Side-chain changes in a nanobody designed against Protein S100

The target is Protein S100 from Acanthomorphata: MTELEKCMESLISTFHRYAEAGGDGNTLSKKELKKLLENELPSFLKAQNNPKLVDWMMKDLDLNKDDKLDFEEFLPLIVGLSLACEKCYVRTQKKGKK

The starting nanobody, numbered sequentially rather than by an antibody scheme: QVKLQESGGGLVQPGGSLRLSCASSVPIFDFYAMGWYRQAPGKQRELVAGILLLGKTGYADSVKGRFTISRDDAKNTVFLQMNSLTTEDTAVYYCNARGFDGLLYVEYWGQGTQVTVSS

Predicted starting complex, target first:
Amino acid sequence: MTELEKCMESLISTFHRYAEAGGDGNTLSKKELKKLLENELPSFLKAQNNPKLVDWMMKDLDLNKDDKLDFEEFLPLIVGLSLACEKCYVRTQKKGKK
Amino acid sequence: QVKLQESGGGLVQPGGSLRLSCASSVPIFDFYAMGWYRQAPGKQRELVAGILLLGKTGYADSVKGRFTISRDDAKNTVFLQMNSLTTEDTAVYYCNARGFDGLLYVEYWGQGTQVTVSS
Repeated sequence: MTELEKCMESLISTFHRYAEAGGDGNTLSKKELKKLLENELPSFLKAQNNPKLVDWMMKDLDLNKDDKLDFEEFLPLIVGLSLACEKCYVRTQKKGKK
Repeated sequence: QVKLQESGGGLVQPGGSLRLSCASSVPIFDFYAMGWYRQAPGKQRELVAGILLLGKTGYADSVKGRFTISRDDAKNTVFLQMNSLTTEDTAVYYCNARGFDGLLYVEYWGQGTQVTVSS
């Protein structure tokens, strides 16, 4: 199994691991999303220093207003963060090149 | 500077249609979520329609089946097609976008466009 395949499996398995804690294994409650972010993305939460951030993101992503996120609703958050981090990575690489 | 600019508002008769546009000064792919909100006089601003980066959409119950949100990434624009309008749809409509600057959550609002439904 390649590194990229491992990353994809880890992302999916991480989502479902936290979704299972809430019952059905296919959706995240707000409480489960908070735990996922605290345990798996602590640097992201620390950078915000905002106790309401999870509430705001849950409201942004929960388009059907059932107070749960399926994987399709969760994934845009990961893509958004990845794009933002990639921009920072590119900027740092330009600073470090000669 | 990120700027969102709404257009397409105006006066329309009940049963009519309008199409609102929200043009972004940056690629809309930069935002994980965008949406339209509205605020009628004396009321709180409410979500009308939302669209996520990968295309999933959601609607307020009061507009479901009548309004359609869509995105055109090539034009950096989000649209709201509003059909079968009633006087209850009269409000200022605001475009909203949510994303990240590095690890920081950021939110942007347009200035709003007036929609008036009356005879």

Every structure and outcome here reflects how a predictive model sees the interface, and none is a laboratory measurement.

1. As far as binding the target goes, F29M+K56R is predicted to be beneficial. In CDR2, Arg56 keeps the lysine's salt bridges to the target's Asp70 and Glu73 and adds one to Glu72. In CDR1, Met29 only grazes target Leu83, against which the phenylalanine rested. Arginine's broad charged group plausibly suits this acidic cluster, although neither edit is tested alone. Both are carried forward.

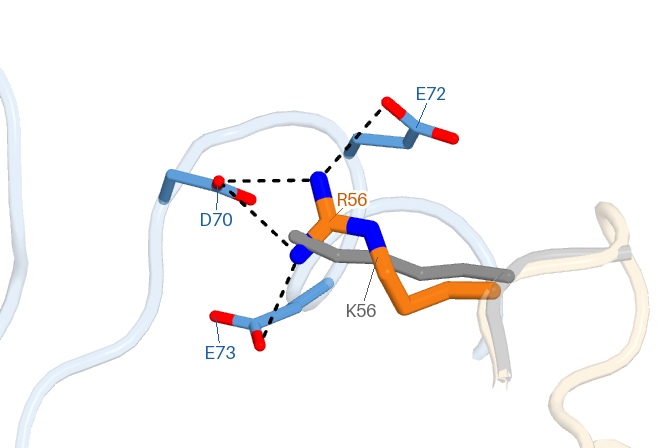
K56R beside target Asp70, Glu72 and Glu73, with the old side chain in gray, the new in orange and target residues in blue. Here and below, any dashes link polar atoms that lie close in one sampled model; only those that persist from model to model count as bonds in the text.

2. With Y32E+T57R+Y105H, binding to the target drops sharply, per the model. Glu32 retains contact with target Pro76 but loses the tyrosine's hydrogen bond to Asp60 and its packing against Leu61 and Leu77. In CDR3, His105 gives up target Trp56 and Asp60, while binder position 57 stays peripheral. A carboxylate near the target's Asp60 is a likely liability, and the edits are dropped.

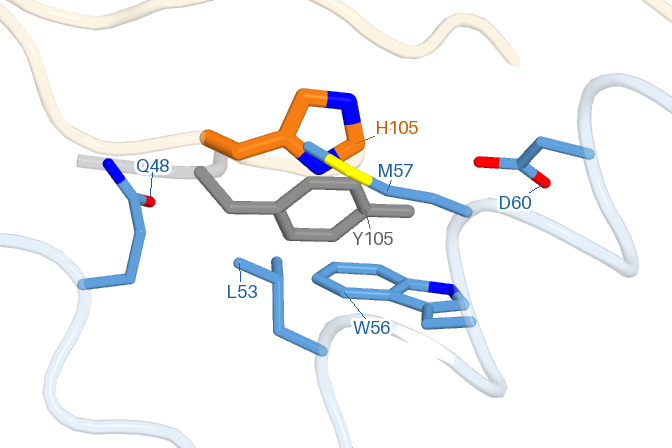
Y105H with target Gln48, Leu53, Trp56, Met57 and Asp60.

3. The short version for L53I+L54F+R98L is that binding is likely much worse. The model cannot place this variant reliably. In the best design so far, the binder's Leu53 covers target Val79, its Leu54 covers Leu75 and Pro76, and its Arg98 pairs with Asp60. Either the reshaped hydrophobic contacts or the missing charge could be responsible.

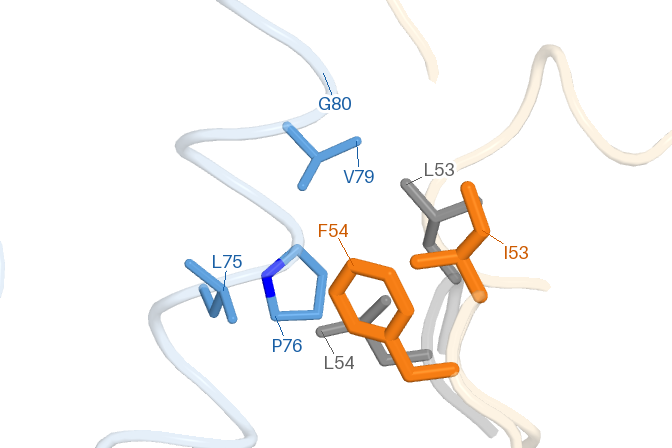
L54F and L53I with target Leu75, Pro76, Val79 and Gly80.

4. In this model, R56K+G58R+L104E appears to leave the binder far worse at binding the target. No dependable arrangement emerges. Lysine already formed salt bridges from position 56 in the starting design, so suspicion falls more on the others: Arg58 adds bulk near target Leu63, and Glu104 puts a charge where leucine lay against target Gln48.

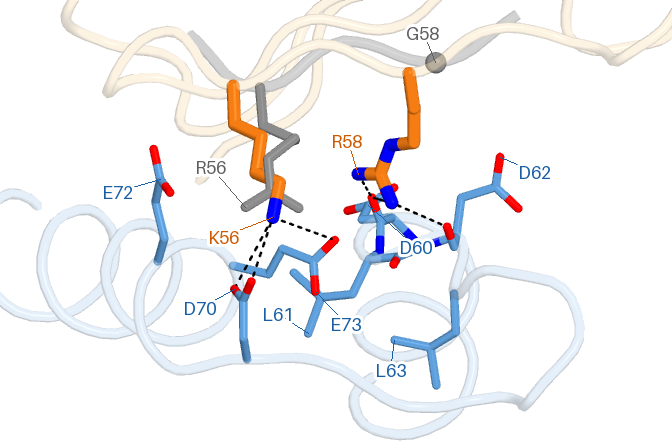
R56K and G58R with target Leu63, Asp70, Glu72 and Glu73.

5. For target binding, L52F+R56Y is predicted to be strongly detrimental. The binder's Leu52 normally nestles among target Leu61, Leu63, Glu73 and Pro76, where a ring may not fit, and tyrosine cannot reproduce Arg56's salt bridges. The variant's position is too uncertain to tell these effects apart.

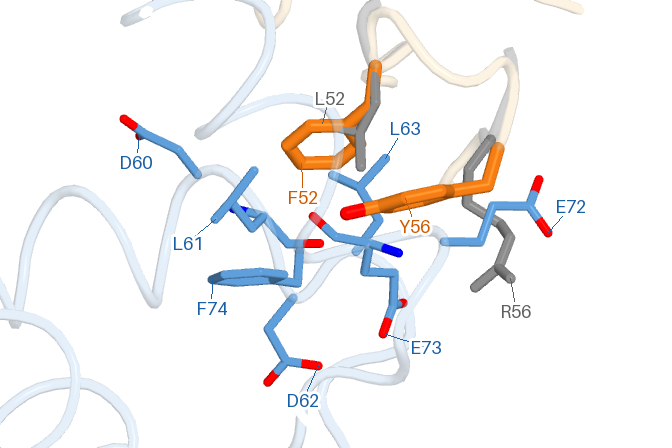
L52F and R56Y, overlaid on the earlier design's pose, near target Leu61, Leu63, Glu72 and Glu73.

6. With L53Y+L54I+Y105F, modelled binding falls steeply. Phe105 lacks the hydroxyl that tyrosine can offer target Asp60, and the CDR2 edits reshape the side chains covering target Leu75, Pro76 and Val79. The model finds no trustworthy placement, so the cause remains open.

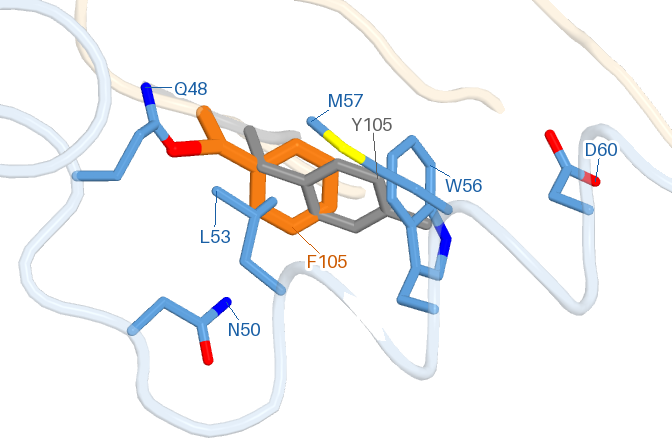
Y105F with target Gln48, Leu53, Trp56, Met57 and Asp60.

7. In short, D30N+Y32R likely means much worse binding. Neutral Asn30 loses the salt bridge to target Lys87. Arg32 looks well connected, pairing with target Asp60 and hydrogen bonding to the backbone of Met57 and Glu73, but it leaves Leu61. The binder's Leu103 also slips off target Phe44 and Ala47. The new polar contacts apparently fail to offset these losses.

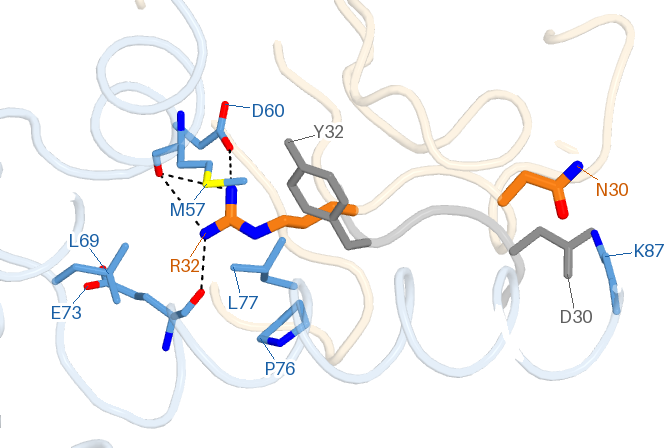
Y32R and D30N with target Met57, Asp60, Glu73, Pro76 and Lys87.

8. In this model, A33L appears to leave the binder worse at binding. The CDR1 alanine hardly reaches target Asp60, whereas leucine presses against both Asp60 and Leu63. However, the binder's Tyr32 loses target Leu77, and its Phe100 loses target Met57. The extra bulk may disturb more valuable packing, and the edit is set aside.

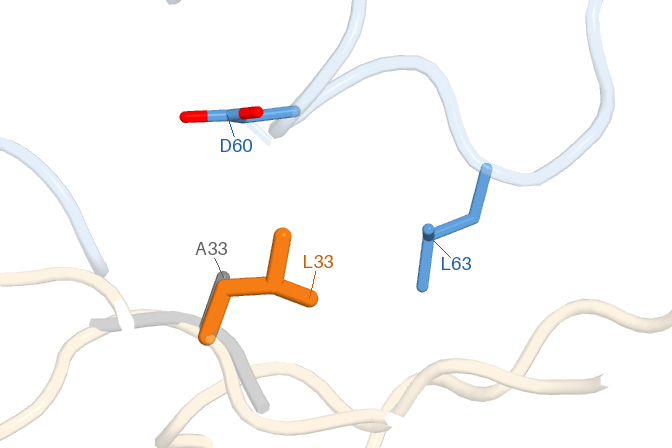
A33L with target Asp60 and Leu63.

9. As far as binding goes, D30N+L52Y is computed to be highly detrimental. The complex is not predicted with any certainty. Asn30 again removes the charge facing target Lys87, and Tyr52 brings a large, polar-tipped ring to the site between target Leu61, Leu63 and Pro76. Either could be costly.

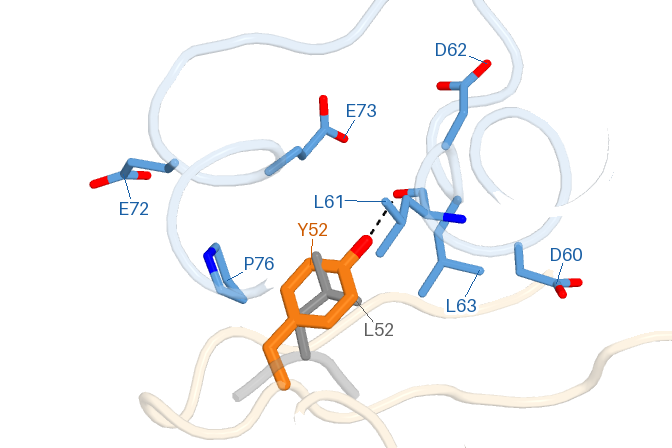
L52Y with target Leu61, Leu63, Glu73 and Pro76.

10. With Y32E+R56K, binding drops a long way, per the model. Lys56 still pairs with target Asp70 and Glu73, but no longer with Glu72. As in trial 2, Glu32 holds only target Pro76, and CDR3 loses contact with target Met57 and Phe44. A new hydrogen bond from the binder's framework Tyr37 to target Asp60 does not compensate. The recurring pattern suggests that Glu32 unsettles the wider interface.

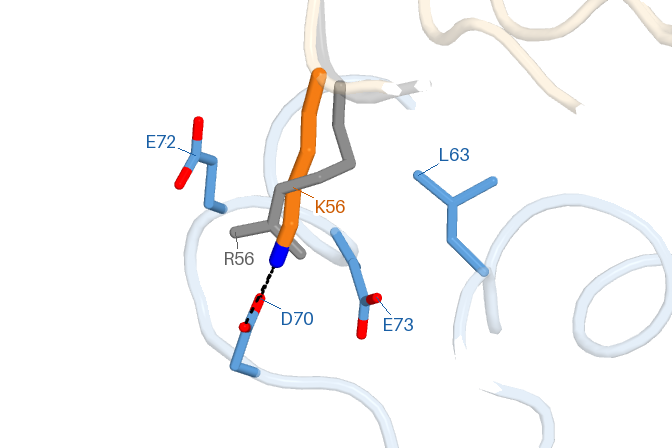
R56K with target Leu63, Asp70, Glu72 and Glu73.

11. The short version for L52F is likely far worse binding. This edit alone is enough to leave the model unsure where the nanobody sits. Since phenylalanine is also hydrophobic, the problem is probably shape: the space bounded by target Leu61, Leu63, Glu73 and Pro76 seems to accept leucine but not a rigid ring.

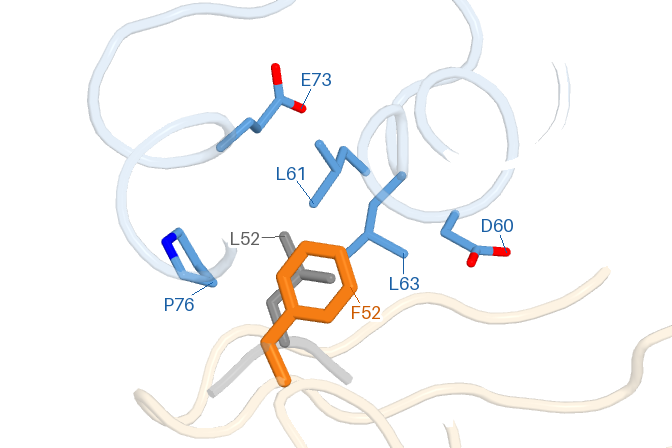
L52F with target Asp60, Leu61, Leu63, Glu73 and Pro76.

12. In this model, G102R+L103I+Y105R appears to leave the binder better at binding the target. Arg102 rests against target Cys88, which glycine only brushed. Ile103 keeps target Phe44 and Ala47 and adds Ser43 and Leu81, though the backbone hydrogen bond to Gln48 goes. Arg105 replaces a hydrogen bond to target Asp60 with a salt bridge while still lying along the target's Leu53 and Trp56. Nearby, the binder's Tyr32 trades target Leu77 for Met57. Fuller packing and charge pairing may both contribute, and all three CDR3 edits are carried forward.

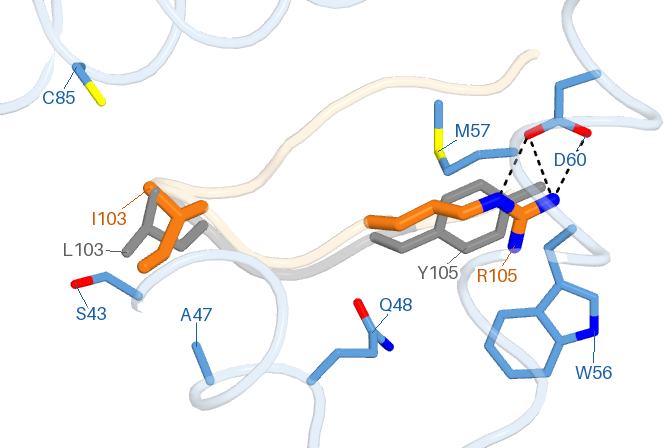
Y105R and L103I with target Ser43, Ala47, Gln48, Trp56 and Asp60.

13. For binding, G50M+R98Y is predicted to be very detrimental. Tyr98 cannot keep arginine's salt bridge to target Asp60, and Met50 adds a long side chain where glycine sat close to target Leu63. With no credible model of the complex, lost charge and crowding cannot be separated.

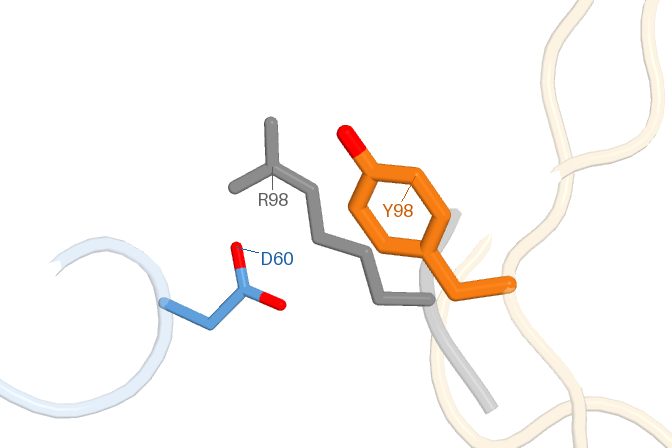
R98Y with target Asp60.

14. With D30S+L52F, computed binding falls sharply. Once more the binder has no well-defined position. Ser30 cannot form the salt bridge to target Lys87, but Phe52 had a similar effect by itself in trial 11, so little can be inferred about the serine.

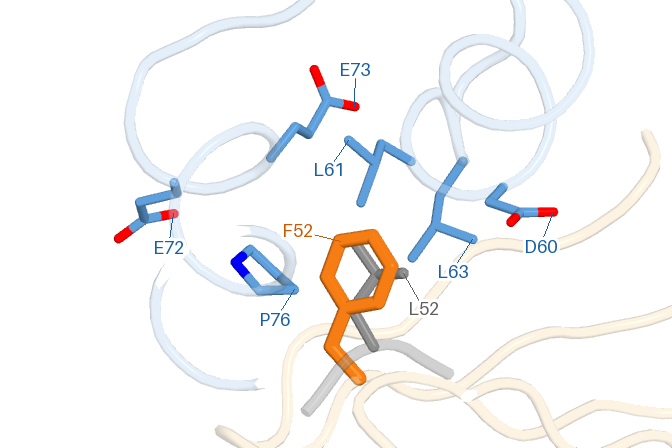
L52F with target Leu61, Leu63, Glu73 and Pro76.

15. Put briefly, G50W likely gives much worse binding. This single CDR2 edit leaves the binding mode unresolved. Glycine makes only glancing contact with target Leu63, yet its small size may be what lets the surfaces approach. Tryptophan could crowd that target loop or distort the binder itself.

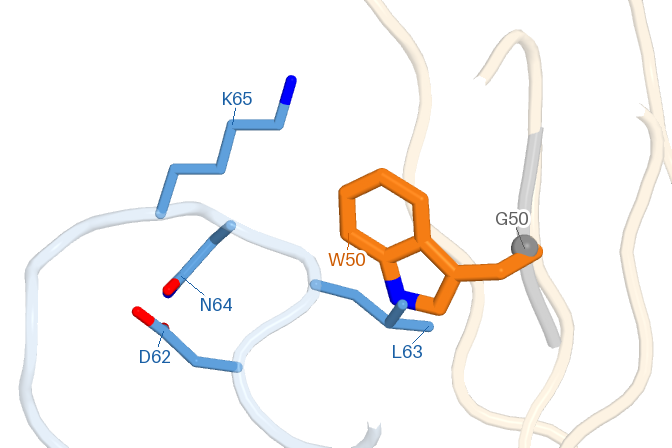
G50W, overlaid on the earlier design's pose, near target Asp62, Leu63, Asn64 and Lys65.

16. In this model, R56I+R98G appears to leave the binder far worse at binding. Ile56 touches target Glu72 but forms no salt bridges with the acidic cluster, and Gly98 scarcely reaches target Asp60. The binder's Tyr32 and Leu54 both come away from target Pro76, which suggests that the two arginines help seat the hydrophobic contacts.

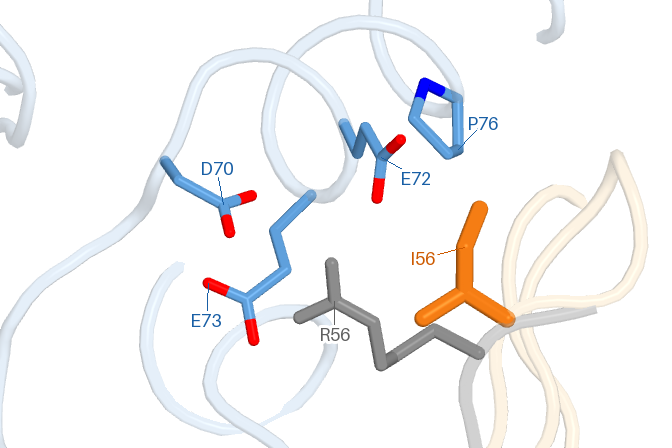
R56I with target Asp70, Glu72, Glu73 and Pro76.

17. As far as binding goes, Y32S+F100N+I103S is expected to be severely detrimental. The model cannot settle on a placement. In the best design so far, Phe100 lies among target Phe44, Met57, Leu77, Gly80 and Leu81, with the binder's Tyr32 and Ile103 covering adjoining surface. Smaller polar residues probably leave this largely hydrophobic region unfilled.

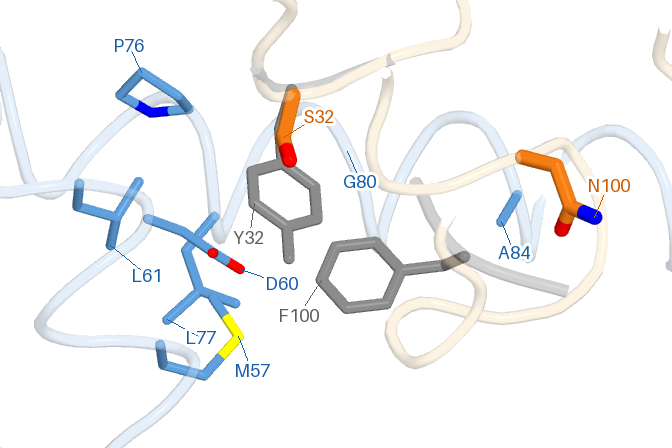
F100N and Y32S, overlaid on the earlier design's pose, near target Met57, Asp60, Pro76, Leu77 and Gly80.

18. With A33L, binding to the target rises, per the model. Leu33 meets target Asp60 and Leu63 just as in trial 8, but this time the binder's Phe100 keeps target Met57, and its Tyr32 has no Leu77 contact left to lose. The binder's Arg98 gives up some packing against target Asp60 while keeping its salt bridge. The CDR3 edits of trial 12 apparently allow the leucine to be accommodated, and it is retained.

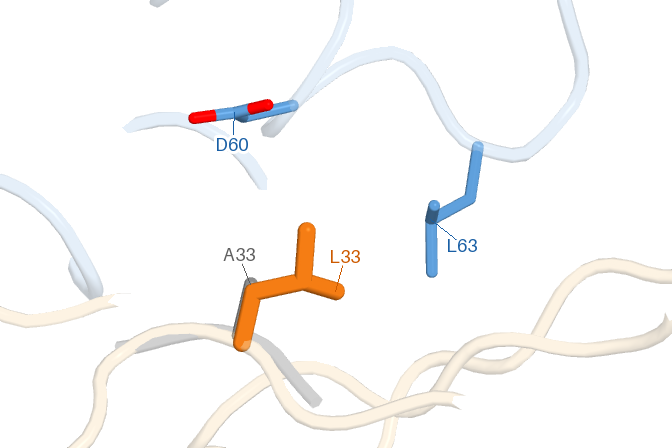
A33L with target Asp60 and Leu63.

The best design overall carries F29M+A33L+K56R+G102R+L103I+Y105R. It has a confidently modelled interface and is predicted to bind far better than the starting nanobody.

Its sequence is: QVKLQESGGGLVQPGGSLRLSCASSVPIMDFYLMGWYRQAPGKQRELVAGILLLGRTGYADSVKGRFTISRDDAKNTVFLQMNSLTTEDTAVYYCNARGFDRILRVEYWGQGTQVTVSS

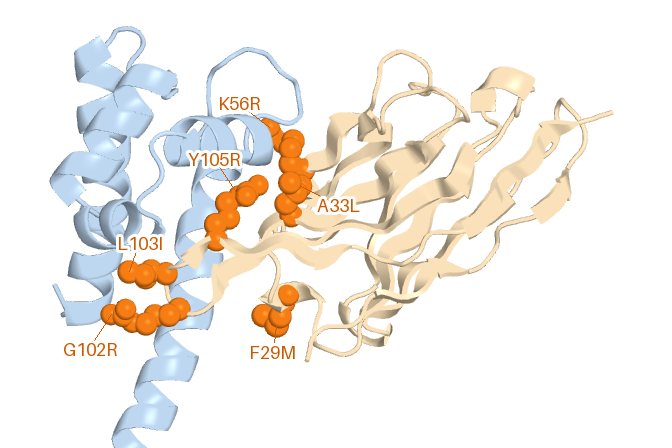
The whole final complex, with the target in pale blue, the binder in pale orange and side chains that differ from the start as orange spheres.

The predictions favor a binder that covers the target's hydrophobic helical surface and pairs with the charges around it. On the binder, Phe100 and Ile103 fill the region around target Phe44 and Leu81, Tyr32 links target Asp60 to Pro76, and leucines at 52, 53 and 54 cover target Leu61, Leu63, Leu75, Pro76 and Val79. The preferred charges are arginine at binder position 56 for target Asp70, Glu72 and Glu73, arginines at 98 and 105 for target Asp60, and aspartate at 30 for target Lys87, although these preferences rest on combined edits.

The clearest things to avoid in the binder are phenylalanine at 52 and tryptophan at 50, each strongly disfavored on its own. Combinations that replace Tyr32, remove these salt bridges or make the hydrophobic core polar also fare poorly in the predictions. Leucine at 33 is favored only alongside the revised CDR3, so added bulk is best judged by what happens to the contacts around it.